Designing a nanobody against a bacterial YCII-related domain-containing protein

This site on a bacterial YCII-related domain-containing protein poses a problem of mixed chemistry. Prolines, leucines and a phenylalanine offer nonpolar surface, while an arginine, histidines and backbone groups need polar partners if they are buried.

Target sequence: MSDVTHYLYKIQPSRPEMLTHGPTPKEAEIVSQHFAYLKQLTEQGVVILAGRTLNTDESSFGIVILQADSETTARQVMNHDPAVKHEVMHAELFPYRIALMAQNDGP

Starting nanobody sequence: EVQLVESGGGLVQTGGSLRLSCTASGSNFNFYWMGWYRQVPGTQYELVAGILSDGSSNYEDSVKGRFTISRDNAKNTLYLQMNSLKPEDTGMYYCAGWNLPFNQVSWGQGTQVTVSS

Every effect here comes from comparing modelled interfaces, so structures and outcomes alike are computed rather than measured. Numbering runs sequentially along each chain, not by an antibody scheme. Each step makes replacements in the working design, the best nanobody so far.

Step 1. Problem: What does Gln104Asn do in CDR3, the third binding loop? Solution: It gives a better predicted binder and is carried forward. Both amides rest against target Phe35, while binder Phe102 loosens its contact with that ring. The shorter side chain may fit more easily, but the contacts do not show why.

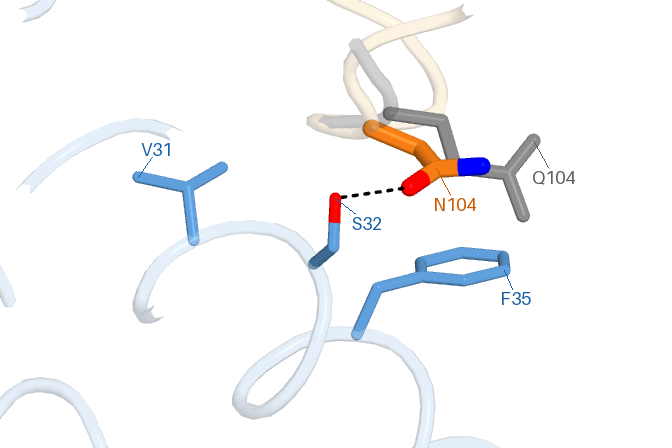
Gln104Asn near target Val31, Ser32 and Phe35, with the old side chain gray, the new one orange and target residues blue. Only one of the repeated predictions is pictured each time, with dashes for its possible hydrogen bonds; the text counts only contacts that most of the models share.

Step 2. Problem: How do Trp98Phe, Asn103Asp and Asn104Tyr fare together in CDR3? Solution: They are computed to be unfavorable and are dropped. The smaller ring at 98 loses target Leu19, and binder Asn58 loses its hydrogen bond to the target His21 backbone. Positions 103 and 104 keep their partners, and new packing by binder residues 100 to 102 apparently fails to compensate. No single replacement can be blamed.

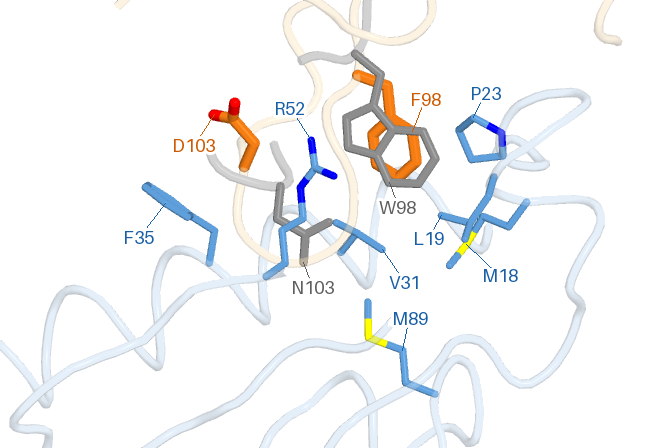
Trp98Phe and Asn103Asp near target Met18, Leu19, Pro23, Val31 and Phe35.

Step 3. Problem: What follows from Leu52Tyr in CDR2 with Phe102Trp in CDR3? Solution: The variant is a far poorer predicted binder and is set aside. Beforehand, Leu52 lies against target Thr20 and Phe102 grazes target Phe35. Afterwards the nanobody cannot be placed reliably, so crowding by the larger rings is only a guess.

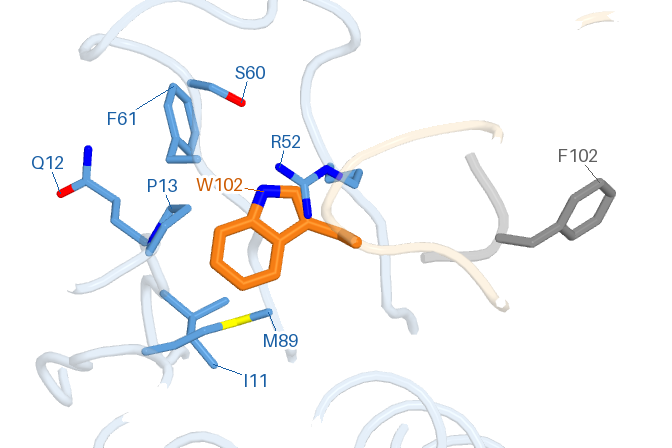
Phe102Trp, laid onto the earlier design's pose, near target Ile11, Arg52, Phe61 and Met89.

Step 4. Problem: What is the effect of Trp33Ser in CDR1? Solution: It is computed to be unfavorable, so Trp33 stays. The indole covers target His21, Gly22 and Pro23 and hydrogen-bonds to the His21 backbone. Serine yields no dependable arrangement of the complex, suggesting that this working design relies on those contacts.

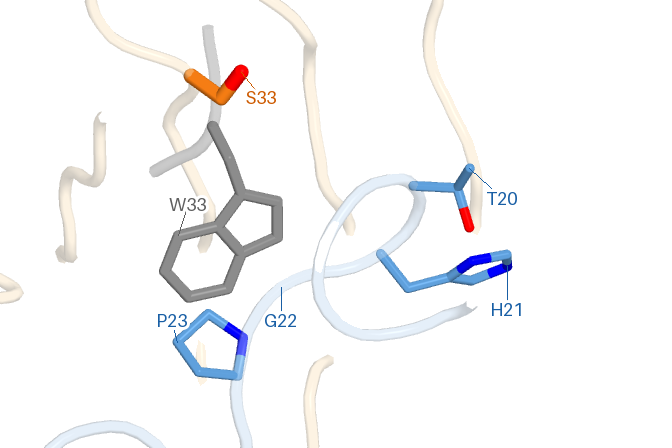
Trp33Ser beside target Thr20, His21, Gly22 and Pro23.

Step 5. Problem: What if Trp33Ser comes with Asn103Met and Val105Ser? Solution: This is a far poorer predicted binder and is discarded. Besides removing the indole, it alters Asn103, which brushes target Val31 and Phe35, and Val105, which meets target Ala28. Placement is again uncertain. The CDR3 pair seems to add to the cost seen in step 4.

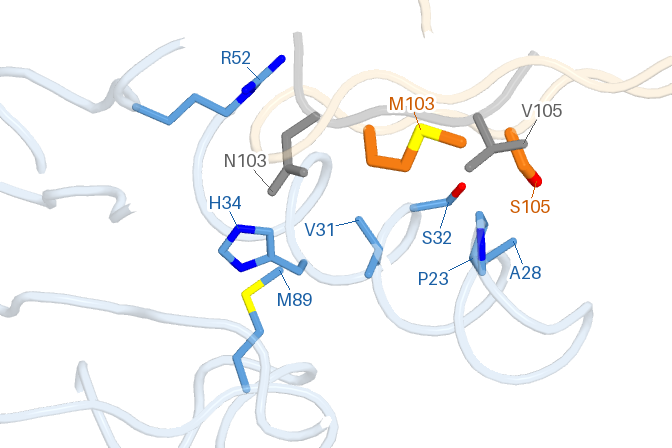
Asn103Met and Val105Ser near target Ala28, Val31, His34 and Arg52.

Step 6. Problem: How does CDR3 respond to Pro101Met, Asn103Arg and Val105Phe? Solution: The set is computed to be unfavorable and is not kept. Arg103 settles against target Phe35, and Phe105 reaches target Pro23 as well as Ala28. However, Pro101 sits on target Leu54, whereas Met101 finds no consistent partner. That loss may outweigh the gains, though the effects cannot be separated.

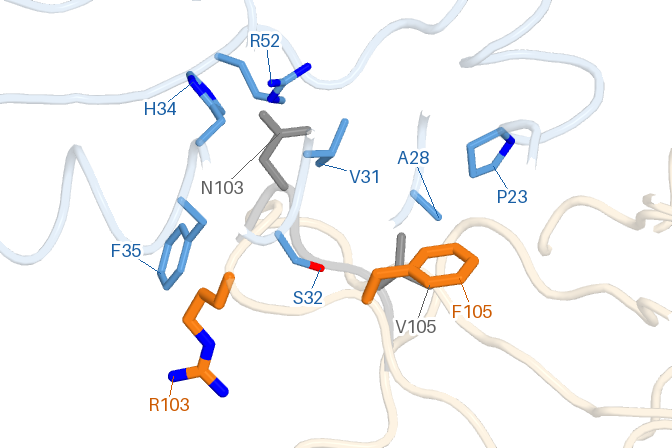
Val105Phe and Asn103Arg near target Pro23, Ala28 and Phe35.

Step 7. Problem: What comes of Tyr32His in CDR1 with Trp98Tyr and Pro101Ala? Solution: A better predicted binder results and becomes the working design. His32 keeps a hydrogen bond to the target Leu19 backbone but gives up packing against target Leu19 and Thr56. Tyr98 loses target Met18, and Ala101 only skims target Leu54. Binder Asn58 also loses its hydrogen bond. Meanwhile, binder Phe102 and Trp107 gain contact with target Phe35 and Ala28, respectively, so the smaller residues may collectively let CDR3 settle differently.

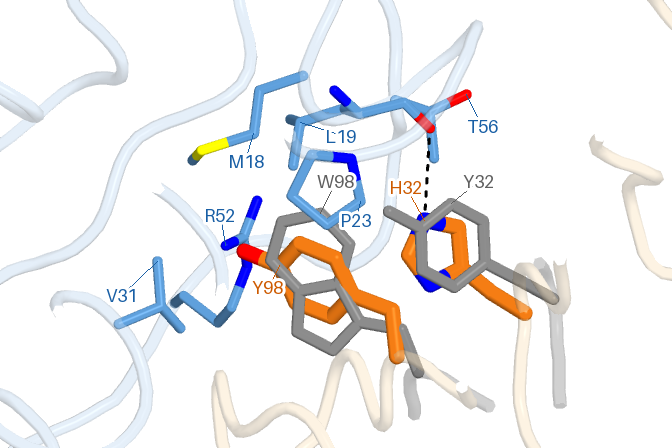
Trp98Tyr and Tyr32His near target Met18, Leu19, Pro23, Val31 and Thr56.

Step 8. Problem: How does Leu100Phe fare in CDR3? Solution: It is computed to be unfavorable and is dropped. Leucine lies against target Arg52 and Leu54, whereas phenylalanine meets target Leu19 and Thr56. Binder His32 loses its hydrogen bond, suggesting that the ring disturbs its surroundings.

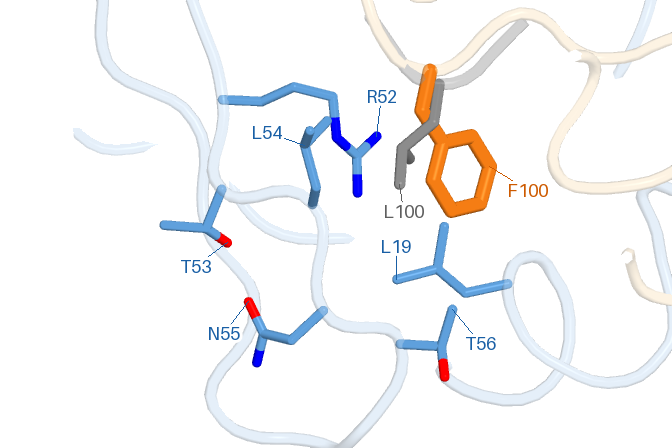
Leu100Phe among target Leu19, Arg52, Leu54 and Thr56.

Step 9. Problem: And what of Leu100Val? Solution: It makes a poorer predicted binder, so Leu100 remains. Valine still touches target Arg52 and Leu54, perhaps less snugly. Together with step 8, this suggests that leucine's length and shape suit the spot.

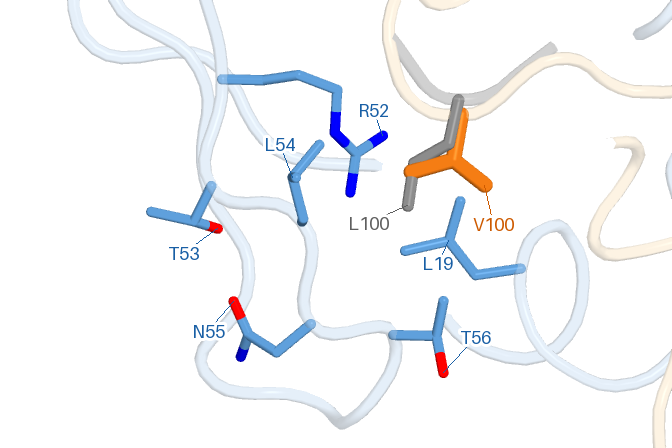
Leu100Val among target Leu19, Arg52, Leu54 and Thr56.

Step 10. Problem: What does Asn104Tyr do alone? Solution: It is computed to be roughly neutral, and Asn104 stays. Both residues contact target Phe35, but tyrosine trades a hydrogen bond to target Ser32 for packing against it, apparently an even exchange here.

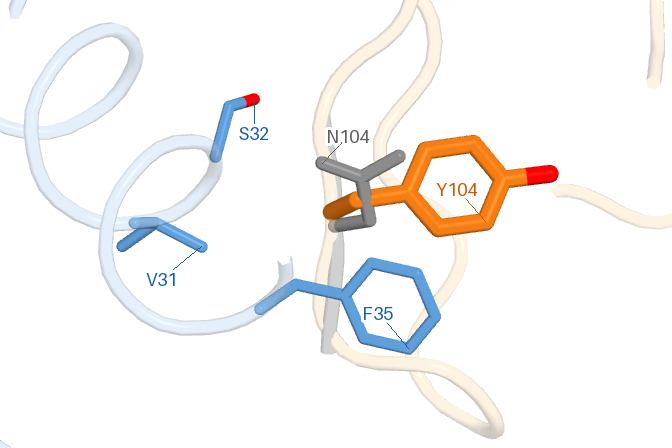
Asn104Tyr beside target Val31, Ser32 and Phe35.

Step 11. Problem: What happens with Phe102Leu? Solution: The replacement is computed to be favorable and joins the working design. Leucine keeps the contact with target Phe35, although binder Asn104 loses its hydrogen bond to target Ser32. An aliphatic side chain may fit this ring more comfortably than a second ring does.

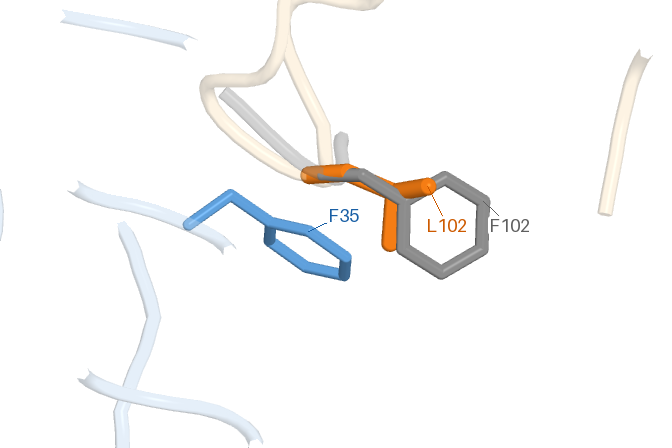
Phe102Leu beside target Phe35.

Step 12. Problem: How does Leu102Ile compare? Solution: The isomer gives a poorer predicted binder, so leucine stays. Isoleucine also meets target Phe35, but binder Asn103 loses contact with target Arg52. Branching next to the backbone may shift the loop.

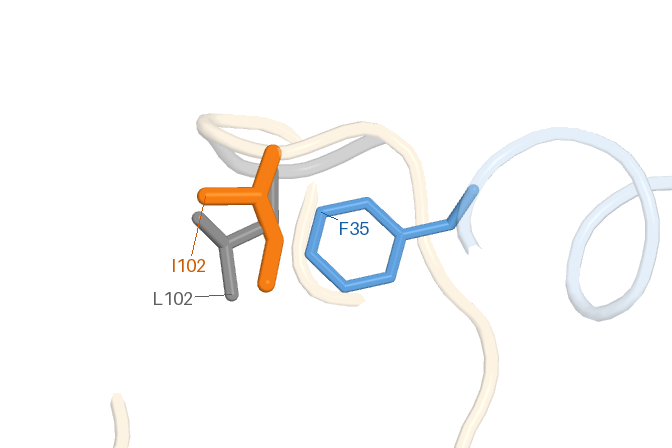
Leu102Ile beside target Phe35.

Step 13. Problem: What does Trp33Ser do in the current working design? Solution: Predicted binding is about unchanged, and Trp33 is retained. Serine only grazes target Gly22 and Pro23, and binder Tyr45 and Tyr98 lose contacts. However, binder Tyr37, Leu47 and Leu52 gain target Ala28, Pro25 and His21, respectively. Unlike in step 4, the interface seems able to compensate.

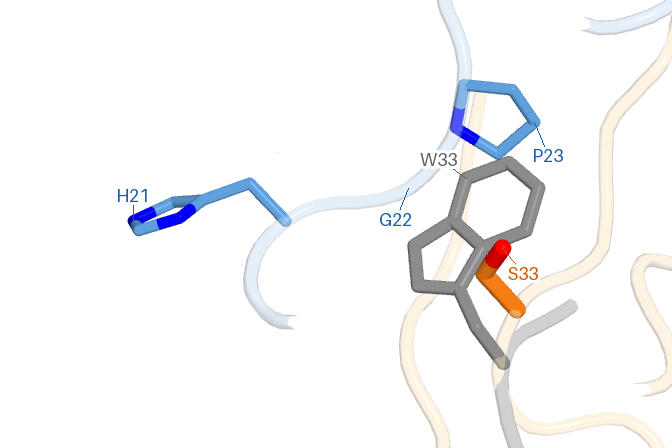
Trp33Ser beside target His21, Gly22 and Pro23.

Step 14. Problem: What results from Trp33Phe with Asp54Gly in CDR2? Solution: The pair is computed to be favorable and is carried forward. Phe33 covers target His21, Gly22 and Pro23 as tryptophan does, and binder position 54 has no lasting target contact either way. Binder Leu52 gains target Thr20, while Tyr98 exchanges packing against target Met18, Pro23 and Val31 for a hydrogen bond to target Arg52. Either replacement could be responsible.

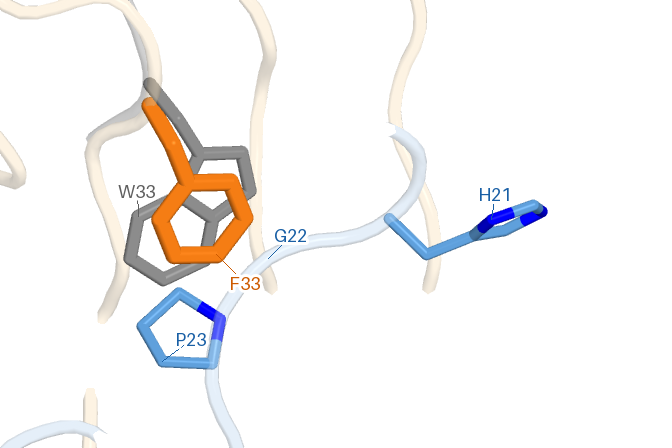
Trp33Phe beside target His21, Gly22 and Pro23.

Step 15. Problem: How do Leu52Gln and Leu102Val fare together? Solution: They give a far poorer predicted binder, and both leucines stay. Gln52 swaps packing against target Thr20 for a hydrogen bond to its backbone, while Val102 still touches target Phe35. Target Arg52 now bonds to the binder Leu100 backbone instead of Tyr98, and Leu100 loses target Leu54. Reduced nonpolar contact may contribute, but neither replacement is isolated.

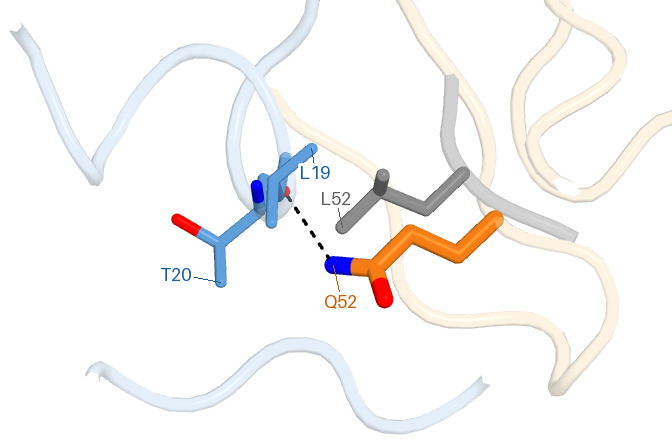
Leu52Gln beside target Leu19 and Thr20.

Step 16. Problem: What is the effect of Ala101Met? Solution: It is computed to be strongly unfavorable and is discarded. Like alanine, methionine hardly reaches target Arg52 and Leu54, and neighboring binder Leu100 loses its hold on target Leu54. The extra bulk seems to disturb the loop without adding useful contact.

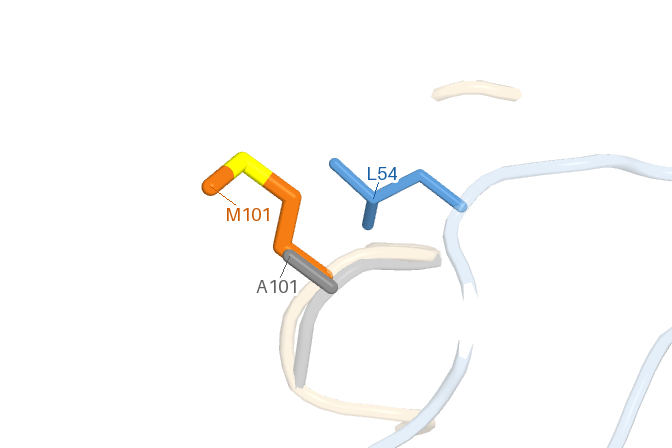
Ala101Met beside target Leu54.

Step 17. Problem: What does Asn104Tyr do in this working design? Solution: Here it makes a poorer predicted binder and is not kept. Tyrosine adds target Ser32 to the contact with target Phe35, but binder Val105 loses target Val31. Binder Tyr98 gives up its bond to target Arg52 for packing against target Pro23 and Val31. These indirect changes may explain the difference from step 10.

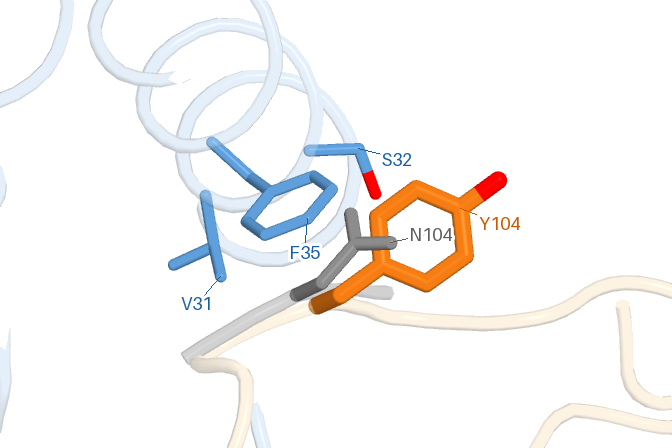
Asn104Tyr beside target Val31, Ser32 and Phe35.

The best design overall comes from step 14 and carries Tyr32His, Trp33Phe, Asp54Gly, Trp98Tyr, Pro101Ala, Phe102Leu and Gln104Asn. It is a far better predicted binder than the start, with an interface modelled at moderate confidence.

Final sequence: EVQLVESGGGLVQTGGSLRLSCTASGSNFNFHFMGWYRQVPGTQYELVAGILSGGSSNYEDSVKGRFTISRDNAKNTLYLQMNSLKPEDTGMYYCAGYNLALNNVSWGQGTQVTVSS

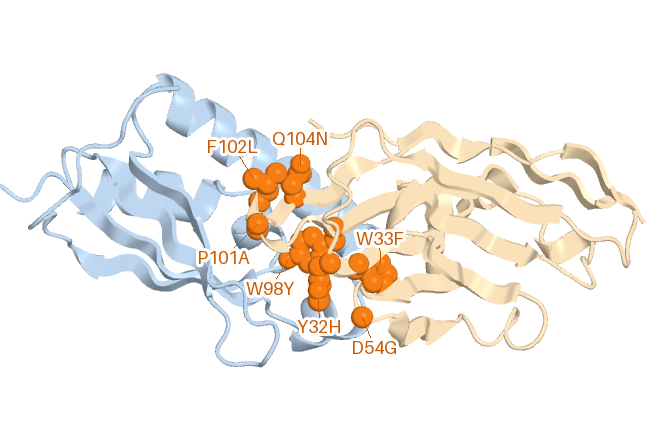
The final complex, with the target pale blue, the binder pale orange and side chains that differ from the start as orange spheres.

What does this target want? Along target Leu19 to Pro25, the predictions favor a ring at binder position 33, though serine is tolerated in one setting. Binder Leu52 and framework Tyr45 add packing, while His32, Tyr37 and Asn58 hydrogen-bond to the target backbone.

In CDR3, the predictions favor leucine at 100 against target Arg52 and Leu54, a small residue at 101, and leucine at 102 with asparagine at 104 against target Phe35. Binder Tyr98 and Asn103 give target Arg52 polar partners, and binder Val105 and framework Trp107 cover target Ala28, although none of these four is tested alone.

The predictions disfavor methionine at 101, replacing leucine with a ring or a beta-branched residue at 100 or 102, and tyrosine at 104 in the final design. Keeping a contact is not enough, since a replacement can preserve its own partners while costing its neighbors theirs.